# Reading a Binder Interface: DUF3887 Domain-Containing Protein

The target is the DUF3887 domain-containing protein from Mycolicibacterium insubricum.

Target sequence: MAVVALLLATMTGCSRHDDSTQPSPDAAQHAVALLDALVRGDTGDVTAEFDSTMRESLSADQLAVSWAGYQSMLGAYQSHGDPTQVARGDLTVVSVPLTMANAPGEFRVTFRPDGTVAGLWLLKAGVPIP

Starting binder sequence: DENFISQQIVNFKFFAEMAKLVKENKKFKKYNKEVTDAFYDFLEKNKDKPAEELMEKFEEFMKKIKKKYLKQ

Structure prediction before any mutation:
Amino acid sequence: MAVVALLLATMTGCSRHDDSTQPSPDAAQHAVALLDALVRGDTGDVTAEFDSTMRESLSADQLAVSWAGYQSMLGAYQSHGDPTQVARGDLTVVSVPLTMANAPGEFRVTFRPDGTVAGLWLLKAGVPIP
Amino acid sequence: DENFISQQIVNFKFFAEMAKLVKENKKFKKYNKEVTDAFYDFLEKNKDKPAEELMEKFEEFMKKIKKKYLKQ
């Protein structure tokens, strides 16, 4: 019976994490993980998260070439800032600011409710979310 | 959804084309900001176009960029 009382005390402390009104808090972390994979050159790990429409539209090789072009235009990737997110209907749009050598950028990912990627963007800083 | 996908395709194609242009034409680097800004202005102006029309307009945009900043 003593074990039950101890468990109740610890469970009470853990249950207060849900005062966030934001969409999935995991979406921001997921977007940063995709960015990290892209930066490593693991573009197959990025496209593996795509929904079926995105997979038909953008291959891992095309993503790699486009990332190289993005760095040619904005300069080499250096770091990222803190992700932010907004809801668009049932989709979650995560924006990750990028520090590039010559101009600031943004990595933007759109997630479906099931966690698959419906959109992925390489942007200059300041492009509005539609 | 088709507009959203076609805009992303155009975004990736732009940077793929720029990778080649910058590699082949070193002088192009000084126009990187101007061309990048022009591309996002193009996307904003054409964001509501059907996919086929967006792709056609994008091909026209790239031809204009090449003519303006290269020998053509």
């Amino acid at each position: 019976m003593a074990v039950v009382a101890l468990l109740l005390a610890t469970m009470t402390g853990c249950s207060r994490h849900d005062d966030s009104t934001q969409p999935s808090p995991d979406a921001a972390q997921h977007a940063v993980a995709l960015l990290d994979a892209l930066v490593r050159g693991d573009t197959g790990d990025v496209t593996a998260e795509f929904d079926s429409t995105m997979r038909e539209s953008l291959s891992a090789d095309q993503l790699a070439v486009s990332w190289a072009g993005y760095q040619s235009m904005l300069g080499a990737y250096q770091s990222h800032g803190d992700p932010t997110q907004v809801a668009r209907g049932d989709l979650t749009v995560v924006s990750v600011p990028l520090t590039m050598a010559n101009a600031p950028g943004e990595f933007r990912v759109t997630f479906r409710p099931d966690g698959t990627v419906a959109g992925l963007w390489l942007l200059k800083a300041g492009v509005p979310i539609p | 959804d088709e507009n959203f996908i076609s805009q992303q395709i155009v975004n990736f194609k732009f940077f793929a084309e720029m990778a080649k242009l910058v590699k082949e034409n070193k002088k192009f680097k000084k126009y990187n900001k101007e061309v990048t800004d022009a591309f996002y202005d193009f996307l904003e102006k054409n964001k509501d176009k059907p996919a086929e029309e967006l792709m056609e307009k994008f091909e026209e945009f790239m031809k204009k960029i090449k003519k303006k900043y290269l020998k053509q």

The structures and binding effects in this document all come from computer predictions, not measurements, and whether any of these designs really binds is unknown.

## 1. D1R, F12I, F15Y and F28R

Tell me whether these four mutations, made together, affect how the binder binds the target. The reference is the starting design. In its first helix, F12 packs against the target's L58, L63, S66, L120 and L122, and its backbone hydrogen-bonds to S66. F15, one turn on, packs against S66, G69, Y70, M73 and L122. F28, in helix 2, only grazes M73, and D1, in the N-terminal loop, has no lasting contact.

Result: They don't appear to; predicted binding stays about level, and the reference is kept. I12 holds only L58 and L122, though its backbone bond to S66 remains. Y15 keeps every contact F15 had. R1 and R28 touch nothing steadily. Isoleucine and tyrosine probably preserve enough nonpolar surface here to offset the lost contacts.

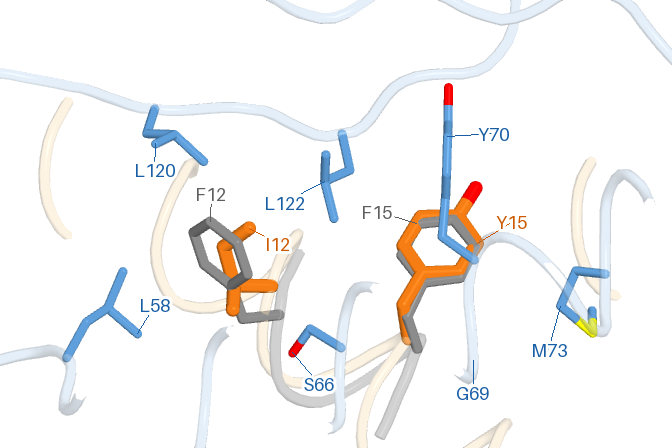
F12I and F15Y beside target residues including L58, S66, Y70, M73 and L122, with the old side chains gray, the new ones orange and the target's residues blue. In every panel, a dashed line is a polar contact in that particular model; the discussion ignores those that don't recur across predictions.

## 2. V35I

Would V35I strengthen how the binder grips the target? V35 sits in helix 2 and packs against the target's M73.

Result: No, predicted binding stays roughly where it was, and the reference is unchanged. I35 still packs against M73, and F15 now reaches the target's L74 too. Both side chains are branched and nonpolar, so the swap probably changes little of what M73 meets.

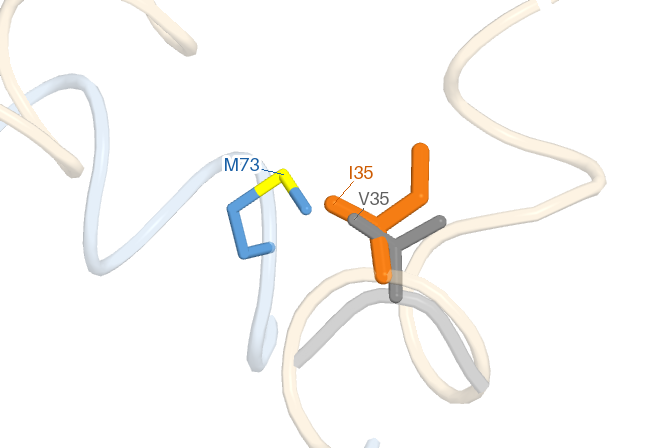
V35I beside the target's M73.

## 3. I9V

Explain what I9V does to the binding of the binder. I9, in helix 1, packs against the target's S57.

Result: It leaves predicted binding about unchanged, and the reference stays. V9 is a little smaller and makes only slight contact with S57. The likely inference is that this contact contributes little, since thinning it costs nothing noticeable.

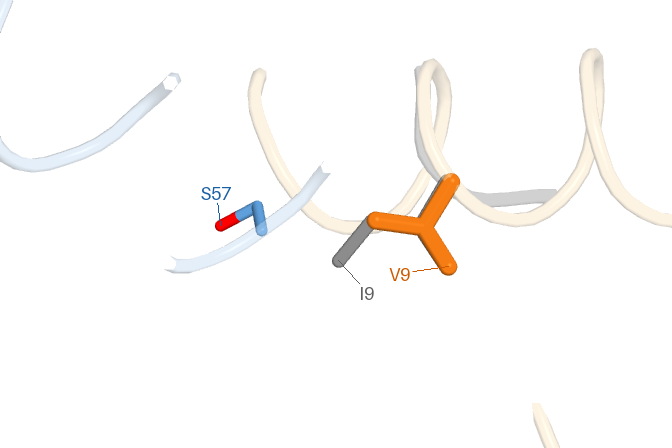
I9V beside the target's S57.

## 4. D37V

Tell me whether D37V affects how the binder binds the target. D37, in helix 2, forms a salt bridge with the target's K124.

Result: It seems to: predicted binding weakens greatly, and the reference is kept. The variant has no placement on the target reliable enough for its contacts to be read. Valine carries no charge and cannot pair with a lysine, which probably explains much of the loss. D37V is the only mutation here, so the effect belongs to it.

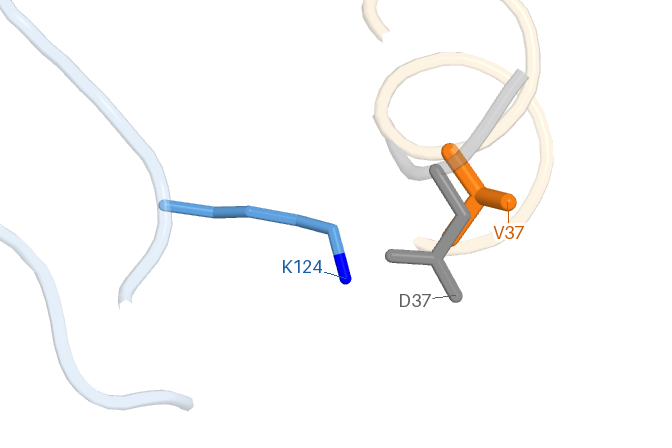
D37V beside the target's K124.

## 5. F4E

Would F4E strengthen how the binder grips the target? F4 lies near the start of helix 1 and packs against the target's G119 and W121.

Result: Yes, it strengthens predicted binding, and the variant becomes the reference. E4 forms a salt bridge with the target's R88 and still packs against W121. The contact with G119 goes, as do two neighboring ones, Q8 with M54 and F15 with L122. A negative side chain suits the positive R88, and that gain probably outweighs the lost packing.

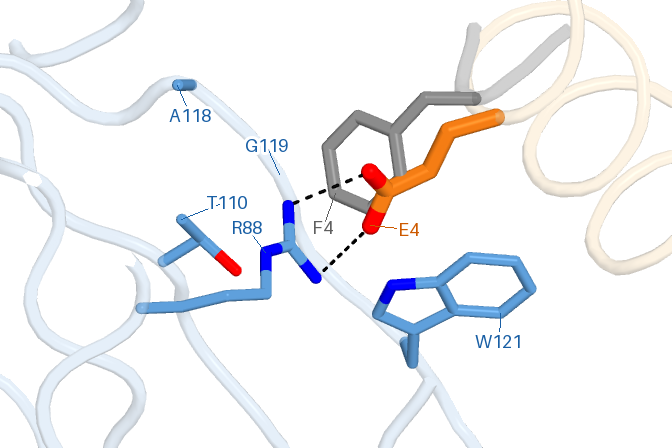
F4E beside target residues including R88, G119 and W121.

## 6. E4D, N32L, V35L and D37E

Explain what these four mutations together do to the binding of the binder. In the reference, E4 pairs with the target's R88 and packs against W121. In helix 2, N32 hydrogen-bonds to the backbone of S72 and packs against M73, V35 packs against M73, and D37 forms its salt bridge with K124.

Result: They impair predicted binding severely, and the reference stays. D4 keeps the R88 salt bridge but loses W121. L32 packs against S72 and M73 without the hydrogen bond, L35 has no steady contact, and E37 only brushes K124. Losing the K124 salt bridge is a likely contributor, in line with D37V, but the four effects cannot be separated.

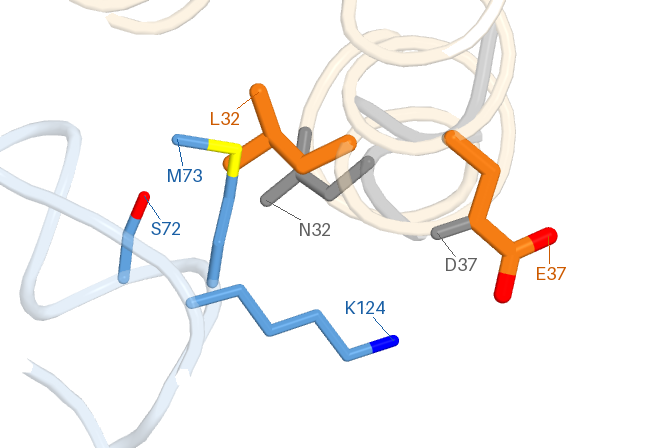
N32L and D37E beside the target's S72, M73 and K124, with the old binder laid onto the new pose.

## 7. Q8H

Tell me whether Q8H affects how the binder binds the target. Q8, in helix 1, packs against the target's G119 and W121 and hydrogen-bonds to the backbone of L120.

Result: It seems to: predicted binding weakens, and the reference is kept. Yet H8 keeps all of those contacts, adds packing against L120 and gains a hydrogen bond to W121. E4 does lose its packing against W121, but the contacts as a whole do not explain the result.

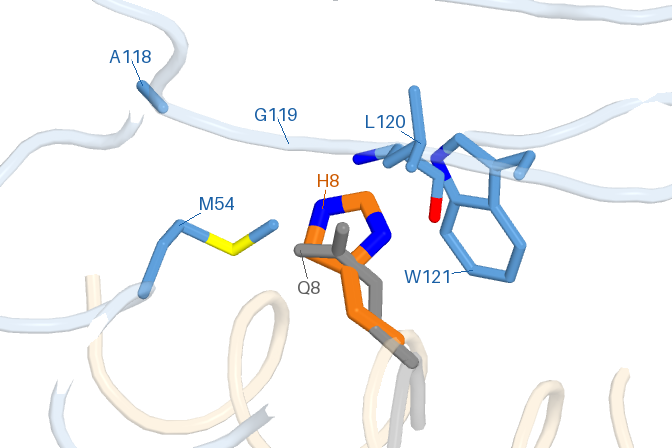
Q8H beside target residues including G119, L120 and W121.

## 8. F15M, A16W, M18R and Y40W

Would these four mutations together strengthen how the binder grips the target? Three are in helix 1: F15 packs against the target's S66, G69, Y70 and M73, A16 lightly touches V65 and S66, and M18 packs against M73. In helix 2, Y40 hydrogen-bonds to the backbone of L122 and packs against L123, K124 and V127.

Result: No, they weaken the predicted grip by a large margin, and the reference stays. The model finds no dependable position for this variant, so there are no new contacts to compare. Tryptophan is far bulkier than alanine and arginine brings charge to a nonpolar contact, so either could plausibly contribute, but nothing here isolates one.

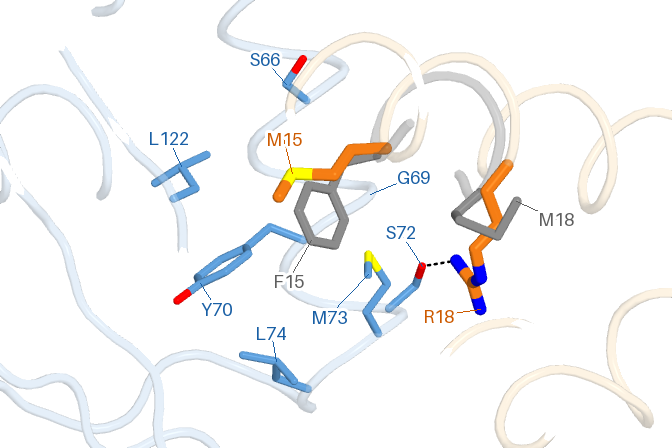
F15M and M18R beside target residues including S66, Y70, S72 and M73.

## 9. F12M

Explain what F12M does to the binding of the binder. F12 still packs against the target's L58, L63, S66, L120 and L122, with its backbone bonded to S66.

Result: It enhances predicted binding, and the variant becomes the reference. M12 keeps all of those contacts and adds W121, while F15 regains L122. Methionine is nonpolar and flexible, which probably lets it fit this largely nonpolar patch well.

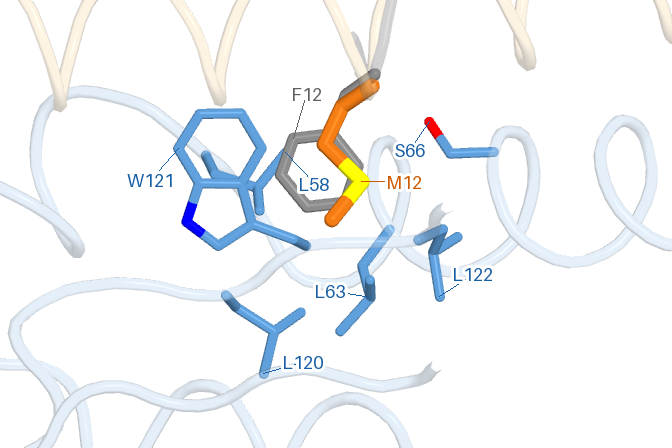
F12M beside target residues including L58, L63, L120, W121 and L122.

## 10. E4Y, M12N, A16L and N32K

Tell me whether these four mutations, made together, affect how the binder binds the target. E4 pairs with the target's R88 and packs against W121. M12 has the contacts just described, A16 packs against V65, and N32 hydrogen-bonds to the backbone of S72 and M73 while packing against M73.

Result: They seem to: predicted binding weakens greatly, and the reference is kept. The binder shifts on the target. Y4 packs against R88, L91, V93, T110 and P130 but has no salt bridge. N12 retains only L58 and loses its backbone bond to S66. L16 packs against Q62 and V65, and K32 makes only slight contacts. Polar asparagine probably suits the nonpolar patch around position 12 poorly, though the other changes may matter as much.

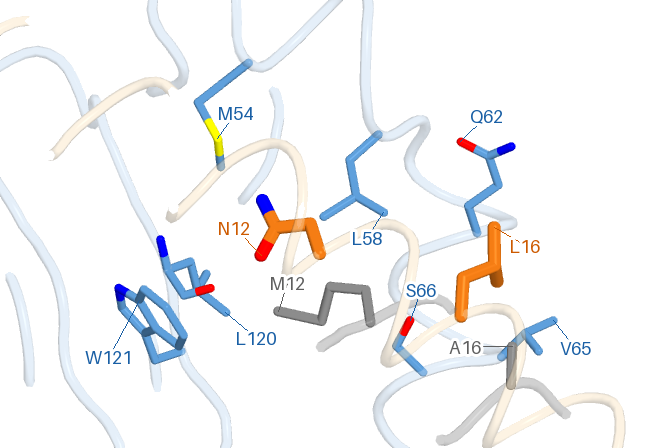
M12N and A16L beside target residues including L58, Q62, V65, S66 and W121.

## 11. S6A, N11F, T36M and K63E

Would these four mutations together strengthen how the binder grips the target? N11, in helix 1, packs against the target's W121 and hydrogen-bonds to the backbone of L122. T36, in helix 2, lightly touches M73, L74 and K124. S6, in helix 1, and K63, in helix 3, have no steady contact.

Result: No, they weaken the predicted grip by a large margin, and the reference stays. F11 packs against W121, L123 and I129, and M36 packs against M73, while positions 6 and 63 remain out of contact. Phenylalanine's side chain cannot replace asparagine's hydrogen bond to L122, a probable part of the cost, though the mutations are not tested apart.

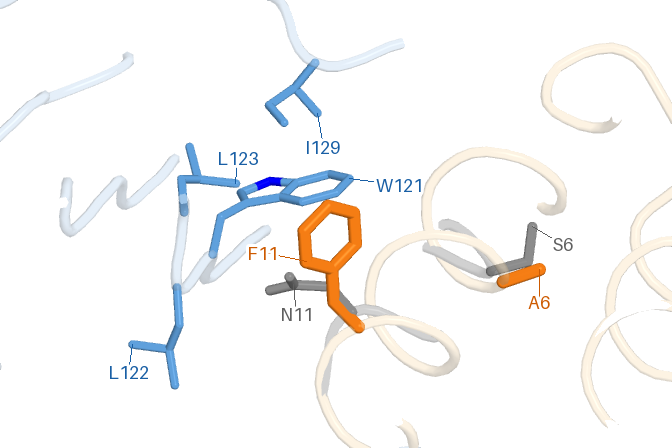
N11F and S6A beside the target's W121, L122, L123 and I129.

## 12. F14H, A16L, D37S and Y40K

Explain what these four mutations together do to the binding of the binder. F14, in helix 1, just reaches the target's M73, and A16 packs against V65. In helix 2, D37 holds K124 by a salt bridge, and Y40 hydrogen-bonds to the backbone of L122 and packs against L123, K124 and V127.

Result: They impair predicted binding severely, and the reference is kept. No trustworthy placement emerges, so the new contacts are unknown. Serine lacks the charge to pair with K124, and lysine at position 40 adds a positive charge close to it. That is a plausible cause, not an isolated one.

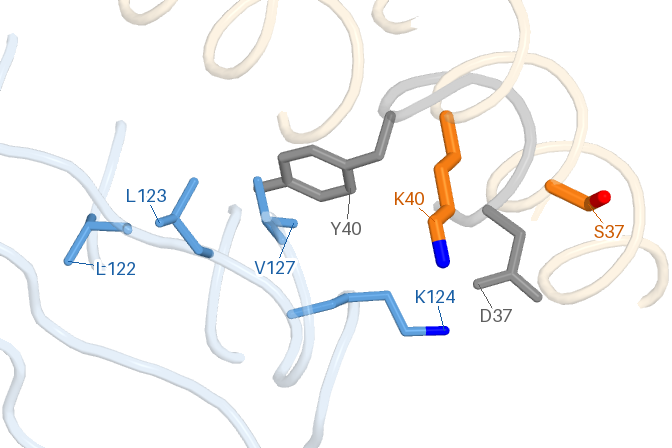
Y40K and D37S beside the target's L122, L123, K124 and V127.

## 13. Q8E, N11E, A16E and T36I

Tell me whether these four mutations, made together, affect how the binder binds the target. Q8 packs against the target's M54, G119 and W121 and hydrogen-bonds to the backbone of L120. N11 packs against W121 and hydrogen-bonds to the backbone of L122. A16 packs against V65, and T36 has only its light contacts with M73, L74 and K124.

Result: They seem to: predicted binding weakens greatly, and the reference stays. Again the predicted position is too uncertain to read contacts from. Three new negative charges next to mostly nonpolar target residues are a likely problem, but which mutation matters most is unresolved.

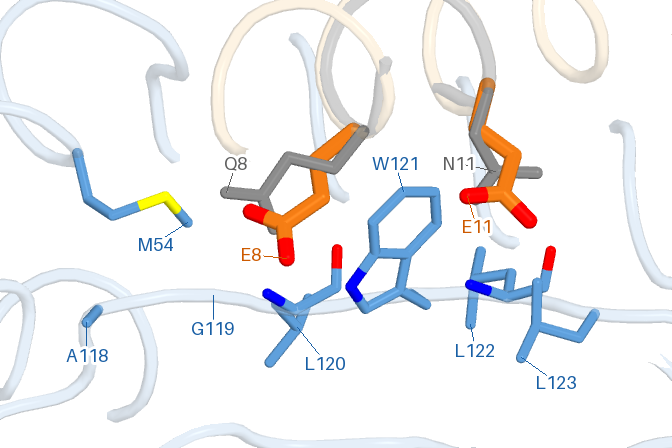
Q8E and N11E beside target residues including M54, L120, W121 and L122, with the variant laid onto the earlier design's pose.

## 14. E4Q, N11G, A16T and V22M

Would these four mutations together strengthen how the binder grips the target? All are in helix 1. E4 pairs with the target's R88 and packs against W121, N11 packs against W121 and hydrogen-bonds to the backbone of L122, A16 packs against V65, and V22 packs against S72.

Result: No, they weaken the predicted grip by a large margin, and the reference is kept. Q4 makes only faint contact with W121, and G11 has no steady contact. T16 still packs against V65, and M22 reaches both S72 and M73. Neutral glutamine cannot form the salt bridge with R88, and glycine has no side chain to bond with L122, so both losses probably count.

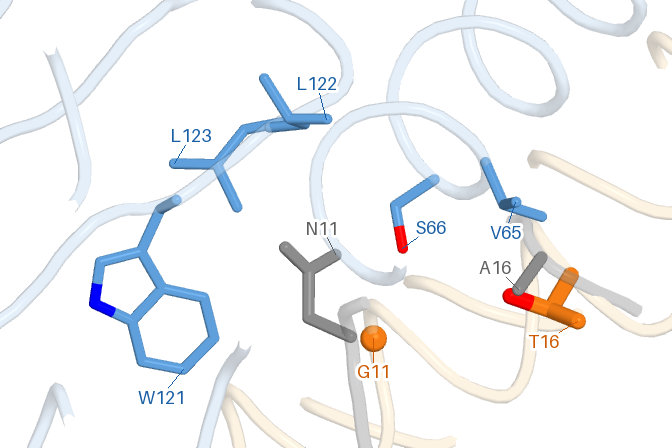
A16T and N11G beside the target's V65, S66, W121, L122 and L123.

## 15. D1S, Q7L, V22N and N32S

Explain what these four mutations together do to the binding of the binder. D1 has no steady contact. Q7, in helix 1, packs against the target's W121, and V22 packs against S72. N32, in helix 2, hydrogen-bonds to the backbone of S72 and M73 and packs against M73.

Result: They enhance predicted binding, and the variant becomes the reference. L7 still packs against W121, and N22 keeps S72 while adding a hydrogen bond to it. S32 packs against M73 but loses both hydrogen bonds, and S1 remains out of contact. A polar side chain facing the polar S72 is a likely benefit, but the gain belongs to the set, not to any one member.

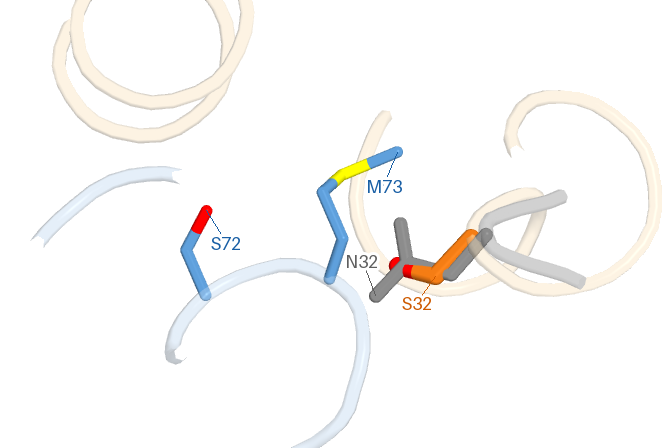
N32S beside the target's S72 and M73.

## 16. I5M, F15L, S32A and V35I

Tell me whether these four mutations, made together, affect how the binder binds the target. In helix 1, I5 packs against the target's T53, M54 and S57, and F15 against S66, G69, Y70, M73, L74 and L122. In helix 2, S32 and V35 both pack against M73.

Result: They don't appear to; predicted binding stays about level, and the reference is kept. M5 keeps T53 and M54, and L15 keeps S66, Y70, M73 and L122. A32 only skims S72, and I35 has no steady contact. N22 loses its hydrogen bond to S72, while F14, A19 and F28 pick up new packing. The nonpolar replacements at positions 5 and 15 probably preserve most of what matters there.

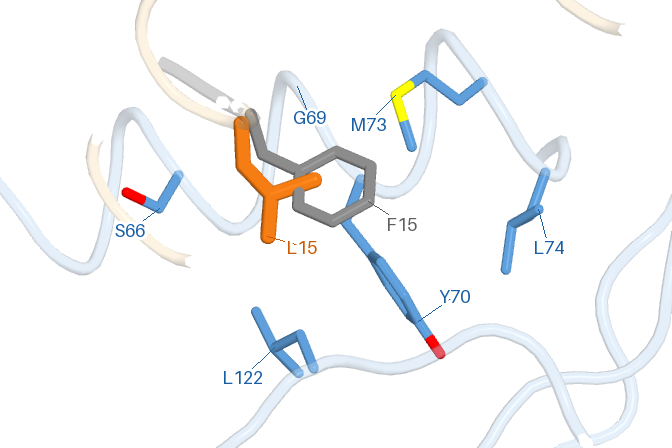
F15L beside target residues including S66, Y70, M73, L74 and L122.

## 17. K29N

Would K29N strengthen how the binder grips the target? K29, in helix 2, has only a light contact with the target's S72.

Result: No, predicted binding stays roughly where it was, and the reference is unchanged. N29 hydrogen-bonds to the backbone of S72, and S32 gains a hydrogen bond to the backbone of M73. The contacts do not explain why these additions bring no predicted benefit.

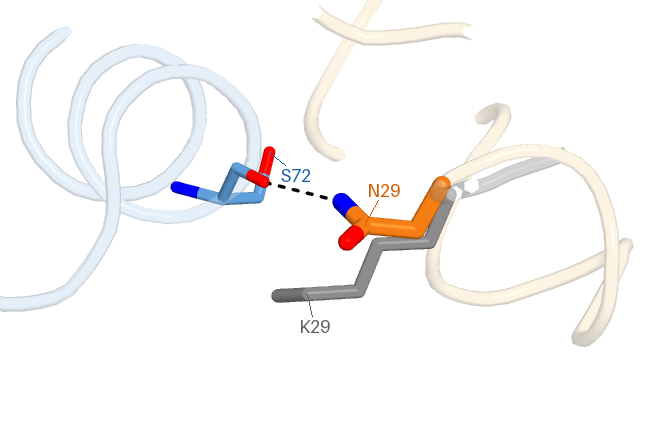
K29N beside the target's S72.

## The best design

The best design is the variant from section 15. It differs from the starting binder by F4E, F12M, D1S, Q7L, V22N and N32S, and its predicted binding is far better than the start's.

Final binder sequence: SENEISLQIVNMKFFAEMAKLNKENKKFKKYSKEVTDAFYDFLEKNKDKPAEELMEKFEEFMKKIKKKYLKQ

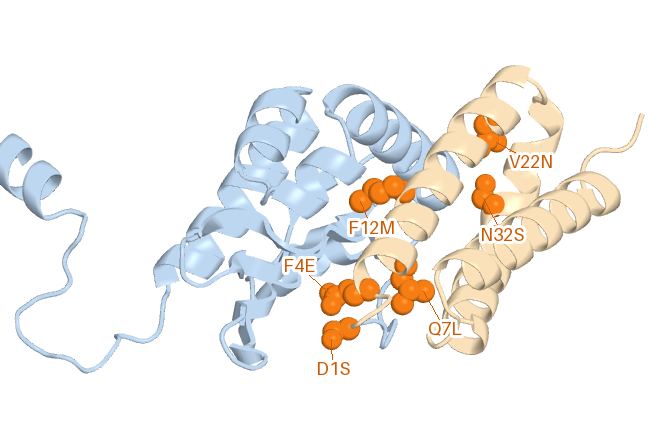
The whole final complex, with the target pale blue, the binder pale orange and the side chains that differ from the start shown as orange spheres.

## What this target wants from a binder

The predictions favor a negative side chain at each end of the contact surface. Position 37 should carry aspartate to pair with the target's K124: D37V fails badly on its own, and the sets containing D37E or D37S fail too. Position 4 favors glutamate, which pairs with R88 and packs against W121. F4E helps on its own, while the sets that replace E4 with aspartate, tyrosine or glutamine all do much worse.

Between them, helix 1 needs a nonpolar core. Methionine is the best choice tried at position 12, where phenylalanine is adequate and the set with asparagine fares badly. Position 15 seems to accept phenylalanine, tyrosine or leucine against Y70 and M73, while the one set with methionine there fails among other changes.

Some polar side chains also matter. Q8 is best kept, since Q8H alone weakens predicted binding. N11 and Y40 both hydrogen-bond to the backbone of L122, and every set that changes either one does far worse, though none proves the cause. Asparagine at position 22 can bond to S72 and belongs to a set that helps.

Other places are forgiving. I9V, V35I and K29N each change little, and serine or alanine at position 32 appears in sets that hold up, unlike leucine or lysine.

The predictions advise against removing the charges facing R88 and K124, and against putting polar side chains into the nonpolar core. Position 16, beside V65, also calls for caution: every set that replaces its alanine does far worse, though always alongside other mutations.